Q: What surface of the target, a bacterial EVE domain-containing protein, does this antibody Fv cover?

Target: MKPIRVFLLKGKESMIDHVKSIQTLGCAYWKKSRNKKLEVGDICYLYLIGKGHYQVRYRLEVVDTSCVREDSSCWITPFQADENCYKLIPTFTMYEGKELSLDTLEEIGINRHTQFKELNEFQEDFLNKYFE

Starting design: VH: DVQLVESGGGLVQPGGSRKLSCAASGFTFSKYGMHWVRQAPEMGLEWVAYISDDGLRTYYGDTVKGRFTISRDNPKNTLFLQMTSLRSEDTAMYYCARTGSPRVKENPFFQYWGQGTSVTVSS VL: NIMLTQSPSSLAVSAGERVTMSCKSTQSLFIRILNKNPLAWYQQKPGQSPKLLIYWGSNRASGVPDRFTGSGSGTDFTLTINSVQPEDLAVYYCHQALDGNTFGGGTKLEIK

This is the structural model for those sequences.
């Protein structure tokens, strides 16, 4: 059995409505970058910036590392096609509370400027409680 | 009584490999995450690795990441540390440790320790 | 990374004296939502494995004598031994469990 990797991922709602994507398409798409090397089975806790969120809202699983993004209807800015994206699906319903703010993340050792970070055992256990 | 007994230490050459074992008894092993912690001669303590109760999540200290693999066999109540690419800096007493509670956020501290097993990396 | 600095590195006292030792963290360990600091103290007597003394900054572990007291919050923590006994000869380590697991360098206590 391969170990599961667990990350914090921040997403801005200013370009793409990620909540709309997850709720209407059942998934979110993520552009690859040098600093985000994801694999199928990786878990990402998604912190949303904007639209009154400013909270960790989703626990996502990476299910595809080379897909065509199909979320054009969810883009706020002009859509940019990409045939080599990550595809992530929710593993639980959206967290709608107020406890998973940036202040809370900092208190459990996640730097406020971190956009992507592999979580340690304490941080993962802390966040997992909010997603069953 | 909770009891943790390490074994598998010894002398090994640089670049070599060694697998440590920790036999657990006196508690429901499969309900607890487990740790390895080491102590170089005349030095302080250094955390090495963690494995979750079901074995699906693992975390490593920066000095061993990529070289050491933590694993467990729950039916046999045994924790393992597979060490590879050993360096002189890995010379230490290796302890297995259990936290105070099954949930990390409730008590993540090392309540129970084994007696340790010594690994010496020398040419 | 969170670093822990212990001071003094060593000290020697007579039995019955009060001892204080310090552990300082490079960042605050206080978790407001839990109202707790993930900091512990361990005692390691010569030739023995470490033994948990204090957890969550100030809680005594089972079987630990009342003379051991943990205090402090945030970045500054103190272990106090109110009346040192000969059997307290040991190295004392602090440990943070907030981000990874880091130990201080230790404080060696000797009895004159």
């Amino acid at each position: 059995m391969k170990p599961i990797r667990v990350f914090l991922l921040k997403g801005k709602e200013s370009m793409i409505d990620h909540v709309k994507s997850i709720q209407t398409l059942g998934c979110a798409y993520w552009k690859k970058s040098r600093n985000k090397k994801l694999e199928v089975g990786d878990i990402c806790y998604l912190y949303l910036i904007g639209k009154g969120h400013y909270q960790v809202r989703y626990r996502l699983e990476v299910v595809d590392t080379s897909c065509v993004r199909e979320d054009s209807s969810c883009w706020i800015t002009p859509f940019q096609a990409d045939e080599n994206c990550y595809k992530l699906i929710p593993t639980f319903t959206m967290y709608e509370g107020k406890e998973l703010s940036l202040d809370t993340l900092e208190e459990i050792g996640i730097n406020r400027h971190t956009q992507f970070k592999e979580l340690n055992e304490f941080q993962e256990d802390f966040l997992n409680k909010y997603f069953e | 009584d909770v009891q943790l007994v390490e074994s598998g230490g010894g002398l090994v050459q640089p670049g070599g490999s060694r697998k440590l074992s920790c036999a657990a008894s006196g508690f429901t092993f499969s309900k607890y995450g487990m740790h390895w912690v080491r102590q170089a001669p005349e030095m302080g303590l250094e955390w090495v690795a963690y494995i979750s109760d079901d074995g699906l999540r693992t975390y490593y200290g920066d000095t061993v990441k990529g070289r050491f693999t933590i694993s467990r066999d729950n039916p046999k109540n045994t924790l393992f540390l597979q060490m590879t690419s050993l360096r002189s800096e890995d010379t230490a007493m290796y302890y297995c440790a259990r936290t105070g509670s099954p949930r990390v956020k409730e008590n993540p501290f090392f309540q129970y320790w084994g007696q340790g097993t010594s690994v010496t990396v020398s040419s | 990374n969170i670093m822990l600095t212990q001071s003094p590195s060593s000290l020697a006292v007579s039995a019955g004296e009060r001892v204080t030792m310090s552990c300082k963290s490079t960042q605050s360990l206080f978790i407001r939502i839990l109202n707790k600091n993930p900091l512990a103290w361990y005692q390691q007597k010569p030739g023995q494995s470490p033994k948990l003394l204090i957890y969550w900054g100030s809680n005594r572990a089972s079987g630990v004598p009342d003379r051991f007291t943990g205090s402090g919050s945030g970045t500054d923590f103190t272990l106090t031994i109110n009346s040192v006994q000969p059997e307290d000869l040991a190295v004392y380590y602090c440990h943070q469990a907030l981000d990874g697991n880091t130990f201080g360098g230790g404080t060696k206590l000797e009895i004159k």

A: Mainly a helix bearing acidic E121, E124 and D125 beside aromatic F122 and F126, plus the patch around E107 and I108 and the N-terminal stretch. Numbering is sequential along each chain. All structures and binding outcomes here are computed predictions, not measurements.

Q: Heavy K105 lies against target K129, and its backbone hydrogen-bonds to target D125. Which way does heavy K105→T shift affinity?

A: Sharply upward, by prediction, so it is kept. Threonine retains the backbone bond, adds another hydrogen bond to target D125 and nestles against F122 and F126. It probably helps by removing repulsion between lysines and fitting closer to the helix.

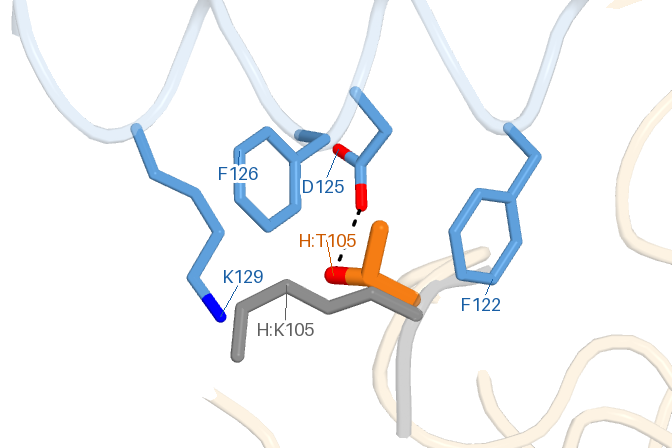
Heavy K105→T, with the old side chain gray, the new one orange, and target F122, D125, F126 and K129 blue. Each close-up shows one of several predicted models, with close polar atoms joined by dashes; the text goes by what most predictions agree on, which may be fewer bonds.

Q: Heavy R57 contacts target I4 and V6 and salt-bridges E124, while light F30 grazes target E107. Do heavy R57→Q and light F30→W hold the target more firmly than the best design so far?

A: No, likely less firmly. Glutamine touches only target E124, without a salt bridge, and tryptophan stays peripheral. Losing arginine's charge and reach is the probable cause, though the mutations are not separated.

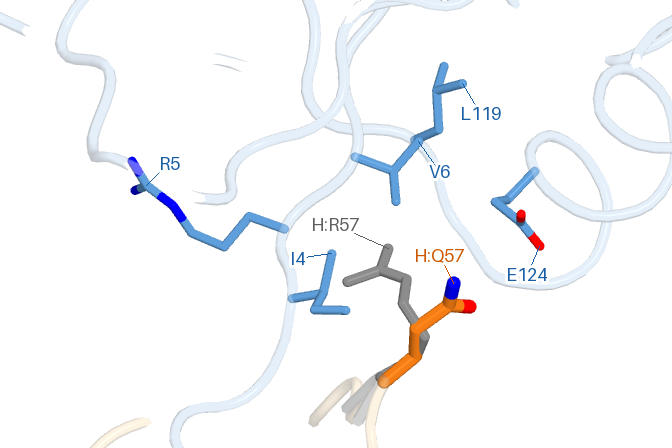
Heavy R57→Q beside target I4, V6 and E124.

Q: Heavy H35 skims target E121, and heavy Y50 rests on it. How do heavy H35→P, Y50→R and R57→K affect binding strength?

A: Predicted strength decreases, although arginine pairs with target E121 and lysine with E124. Proline makes no steady contact, and hydrogen bonds from heavy L56 and Y59 to the target backbone disappear. A shifted loop may outweigh the added charge pair.

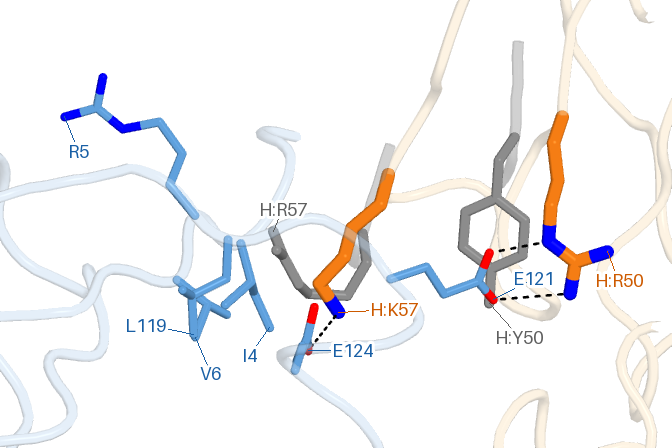
Heavy R57→K and Y50→R near target I4, E121 and E124.

Q: Light I33 touches target E99 and T104, and light L34 touches target F126. Would light I33→L and L34→Y with heavy R57→G destabilise the complex?

A: Yes, it is likely greatly destabilised. No reliable binding arrangement emerges, so contacts cannot explain the result. Glycine does remove the arginine side chain and might loosen its loop.

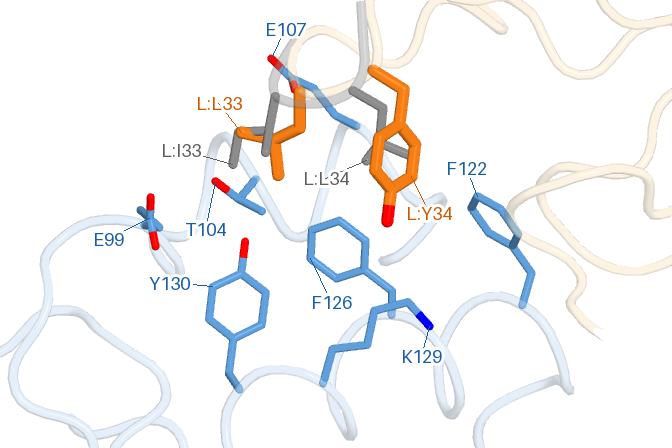
Light I33→L and L34→Y near target E99, T104 and F126.

Q: Heavy V104 contacts target E121, F122 and D125, and light R32 salt-bridges target E107. Would a mutant with heavy V104→P and light R32→S be preferred?

A: Yes, it is predicted to bind better, and both mutations carry forward. Proline still meets target E121 and D125, while serine keeps a backbone bond to E107 and replaces the salt bridge with a hydrogen bond. Proline may stiffen CDR-H3, but either mutation could be responsible.

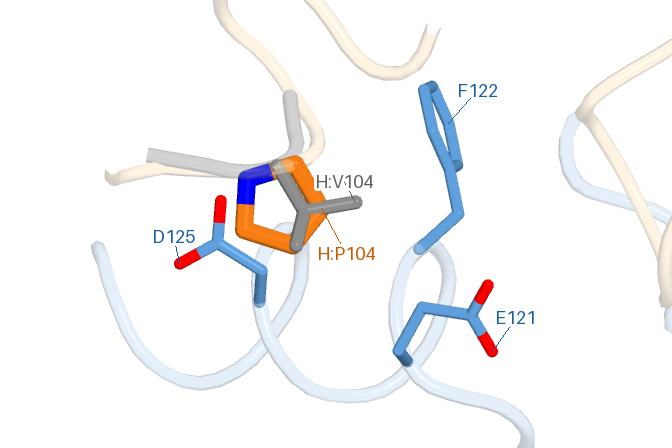
Heavy V104→P beside target E121, F122 and D125.

Q: Heavy P104 and T105 now both sit against target D125, with the threonine hydrogen-bonding to it and to K129. Where do heavy P104→F and T105→F send affinity?

A: Likely far downward. Both rings find contacts on the helix, but threonine's side-chain hydrogen bonds vanish, and heavy R103 loses its salt bridge to target D125. The pair may be too bulky for this polar patch.

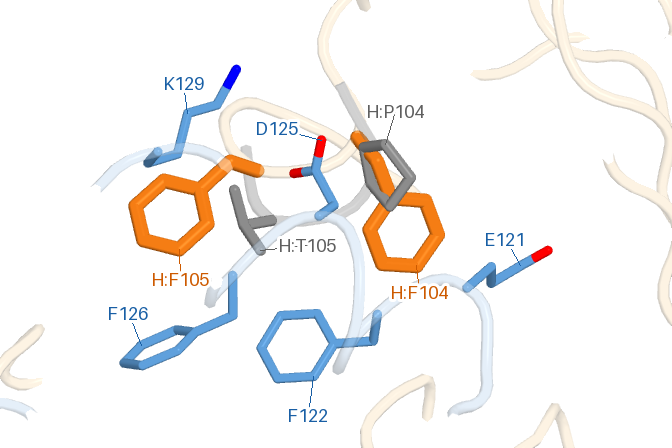
Heavy P104→F and T105→F near target F122, D125 and F126.

Q: Heavy T58 brushes target P3. Light D99 bonds with target K117, N120 and Q123, and light N101 with target E121. Do heavy T58→Q, light D99→E and light N101→H give a firmer hold?

A: Yes, a firmer hold is predicted, and all three are kept. Glutamine settles against target P3, glutamate retains K117 and Q123 but loses N120, and histidine hydrogen-bonds to E121. Light L98 also gains target G109. Longer side chains may span these gaps better, though none earns individual credit.

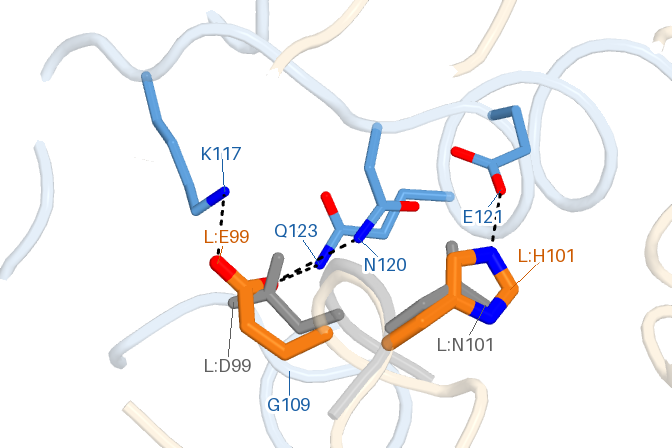
Light D99→E and N101→H near target K117, N120, E121 and Q123.

Q: Light L98 leans on target I108, G109 and F122, and its backbone bonds to N120. What does light L98→T do to binding strength?

A: Predicted strength is about the same, so leucine stays. Threonine preserves the backbone bond and the contact with target F122, suggesting that leucine's extra reach matters little.

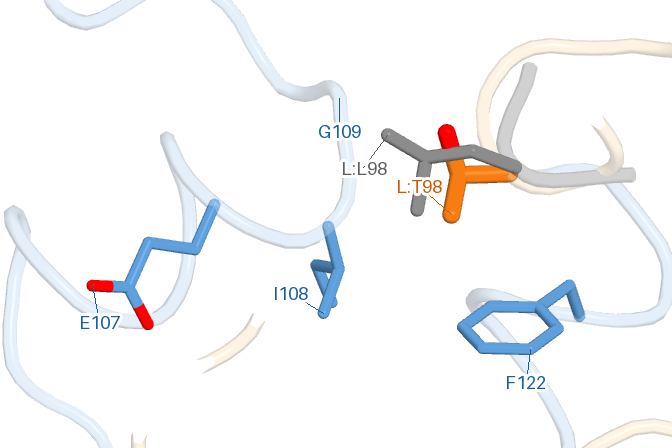
Light L98→T beside target I108, G109 and F122.

Q: Heavy R103 salt-bridges target D125 and E132, and light I31 covers target I108 and F122. Would you expect heavy R103→V with light I31→T to destabilise the complex?

A: Yes, likely severely. Valine hardly reaches the target, and threonine turns to target E107. Losing both the charge pairing and the hydrophobic cover plausibly explains this, in unknown proportions.

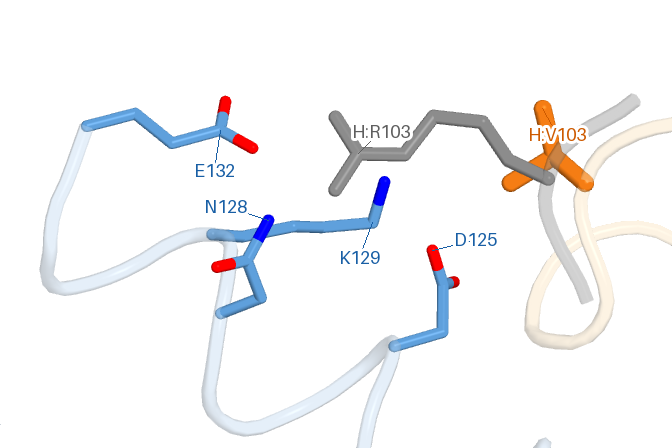
Heavy R103→V beside target D125, K129 and E132.

Q: Heavy P104 rests on target E121 and D125. Would heavy P104→I be preferred over the best design so far?

A: No, the proline version is predicted to bind better. Isoleucine adds contact with target F122, but heavy T105 loses its bond to target K129, and light L98 leaves target G109. Loop shape may matter more here than added hydrophobic surface.

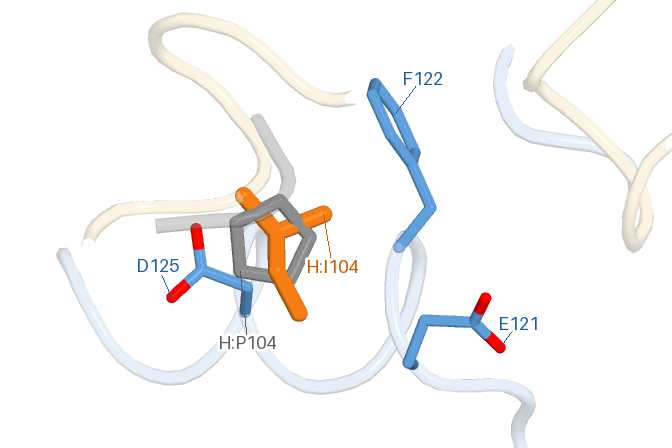
Heavy P104→I beside target E121, F122 and D125.

Q: Light Q27 just reaches target G109, while light I31 sits on target I108 and F122. In which direction do light Q27→T and I31→P move affinity?

A: Likely downward. Threonine makes no lasting contact, and proline meets target E107 instead of the hydrophobic pair. Neighbouring light residues gain contacts, but apparently too little to replace isoleucine's.

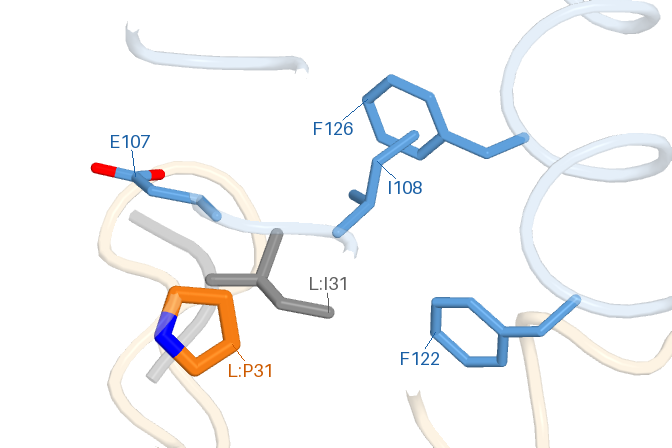
Light I31→P beside target E107, I108 and F122.

Q: Heavy P104 and T105 line the helix around target D125, and light I33 meets target E99 and T104. Is the target held more tightly with heavy P104→N, heavy T105→R and light I33→N?

A: No, less tightly in the prediction. Light N33 hydrogen-bonds to target E99 and Y130, and heavy N104's backbone to target D125. However, heavy R105 returns a positive charge beside target K129. That repulsion, perhaps with a floppier loop, could outweigh the new bonds.

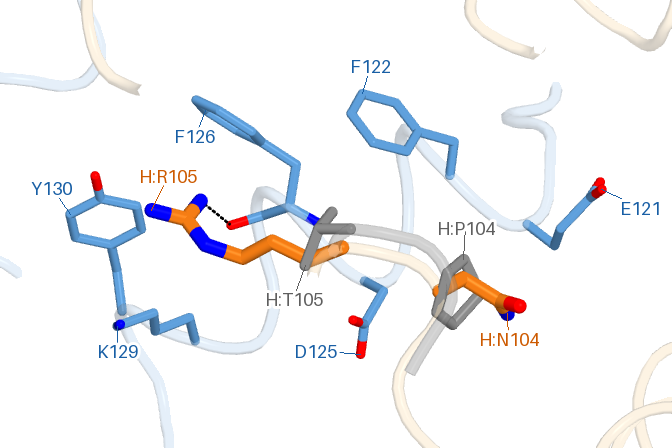
Heavy P104→N and T105→R near target E121, D125, F126 and K129.

Q: Light I31 and L34 together cover target I108, F122 and F126. What is the impact of light I31→F and L34→F?

A: Predicted binding strength falls steeply. Both rings keep those contacts, and light F31 also reaches target E107 and F126. Yet light I33 loses target E99, and light L98 loses target F122, so the rings may crowd their neighbours away.

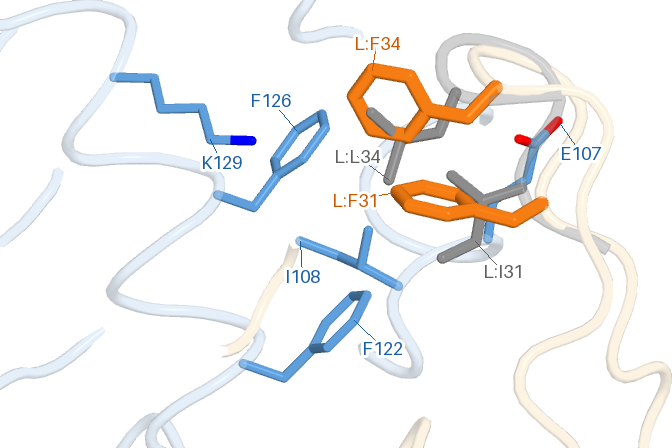
Light I31→F and L34→F near target I108, F122 and F126.

Q: Heavy T105 hydrogen-bonds to target D125 and K129, light S32 to target E107, and light E99 pairs with target K117. Would heavy T105→F, light S32→R and light E99→D make the complex less stable?

A: Yes, it is likely destabilised. The light reversions restore a salt bridge to target E107 and a hydrogen bond to N120. Phenylalanine cannot make threonine's side-chain bonds, however, and light L98 slips off target F122. Those losses may dominate, though the reversions could contribute.

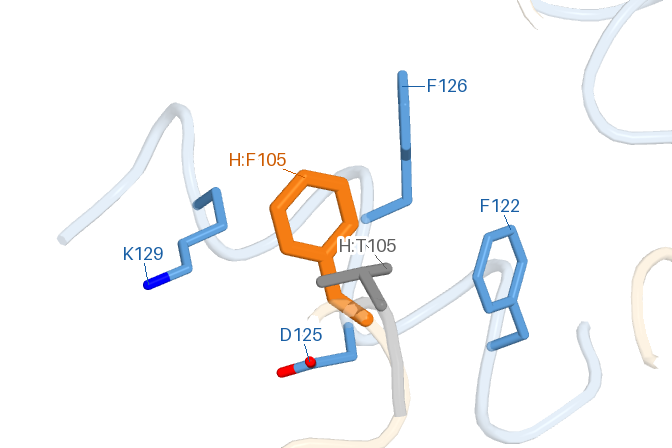
Heavy T105→F beside target D125, F126 and K129.

Q: Which design is best overall?

A: The one combining heavy T58→Q, V104→P and K105→T with light R32→S, D99→E and N101→H. It is predicted to bind far better than the start, with a confidently modelled interface.

Final design: VH: DVQLVESGGGLVQPGGSRKLSCAASGFTFSKYGMHWVRQAPEMGLEWVAYISDDGLRQYYGDTVKGRFTISRDNPKNTLFLQMTSLRSEDTAMYYCARTGSPRPTENPFFQYWGQGTSVTVSS VL: NIMLTQSPSSLAVSAGERVTMSCKSTQSLFISILNKNPLAWYQQKPGQSPKLLIYWGSNRASGVPDRFTGSGSGTDFTLTINSVQPEDLAVYYCHQALEGHTFGGGTKLEIK

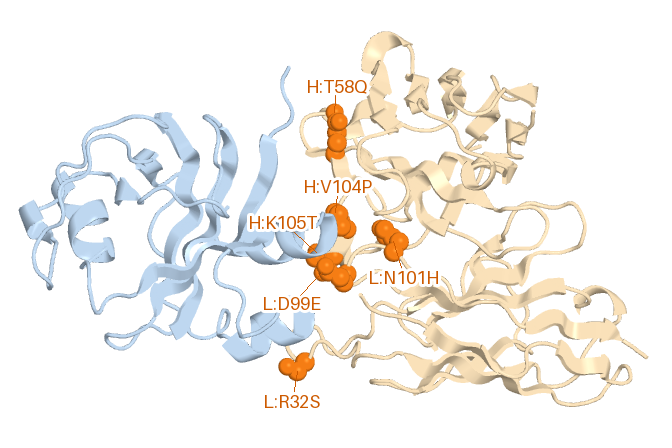
The final complex, with the target pale blue, the binder pale orange and the changed side chains as orange spheres.

Q: What does this target want from a binder?

A: The predictions favor arginines at heavy 57 and 103, pairing with target E124 and with D125 and E132, although neither is changed alone. Single mutations support a small, hydrogen-bonding threonine over lysine at heavy 105, and rigid proline over isoleucine at heavy 104.

They also favor a medium-sized hydrophobic side chain at light 31, over target I108 and F122, and intact bonds from heavy L56 and Y59 to the target backbone. Polar residues suit light 32, 99 and 101, while light 98 accepts leucine or threonine.

The models argue against positive charge at heavy 105 beside target K129, and against paired aromatic rings at heavy 104 and 105 or light 31 and 34, where new contacts come at the expense of neighbouring ones.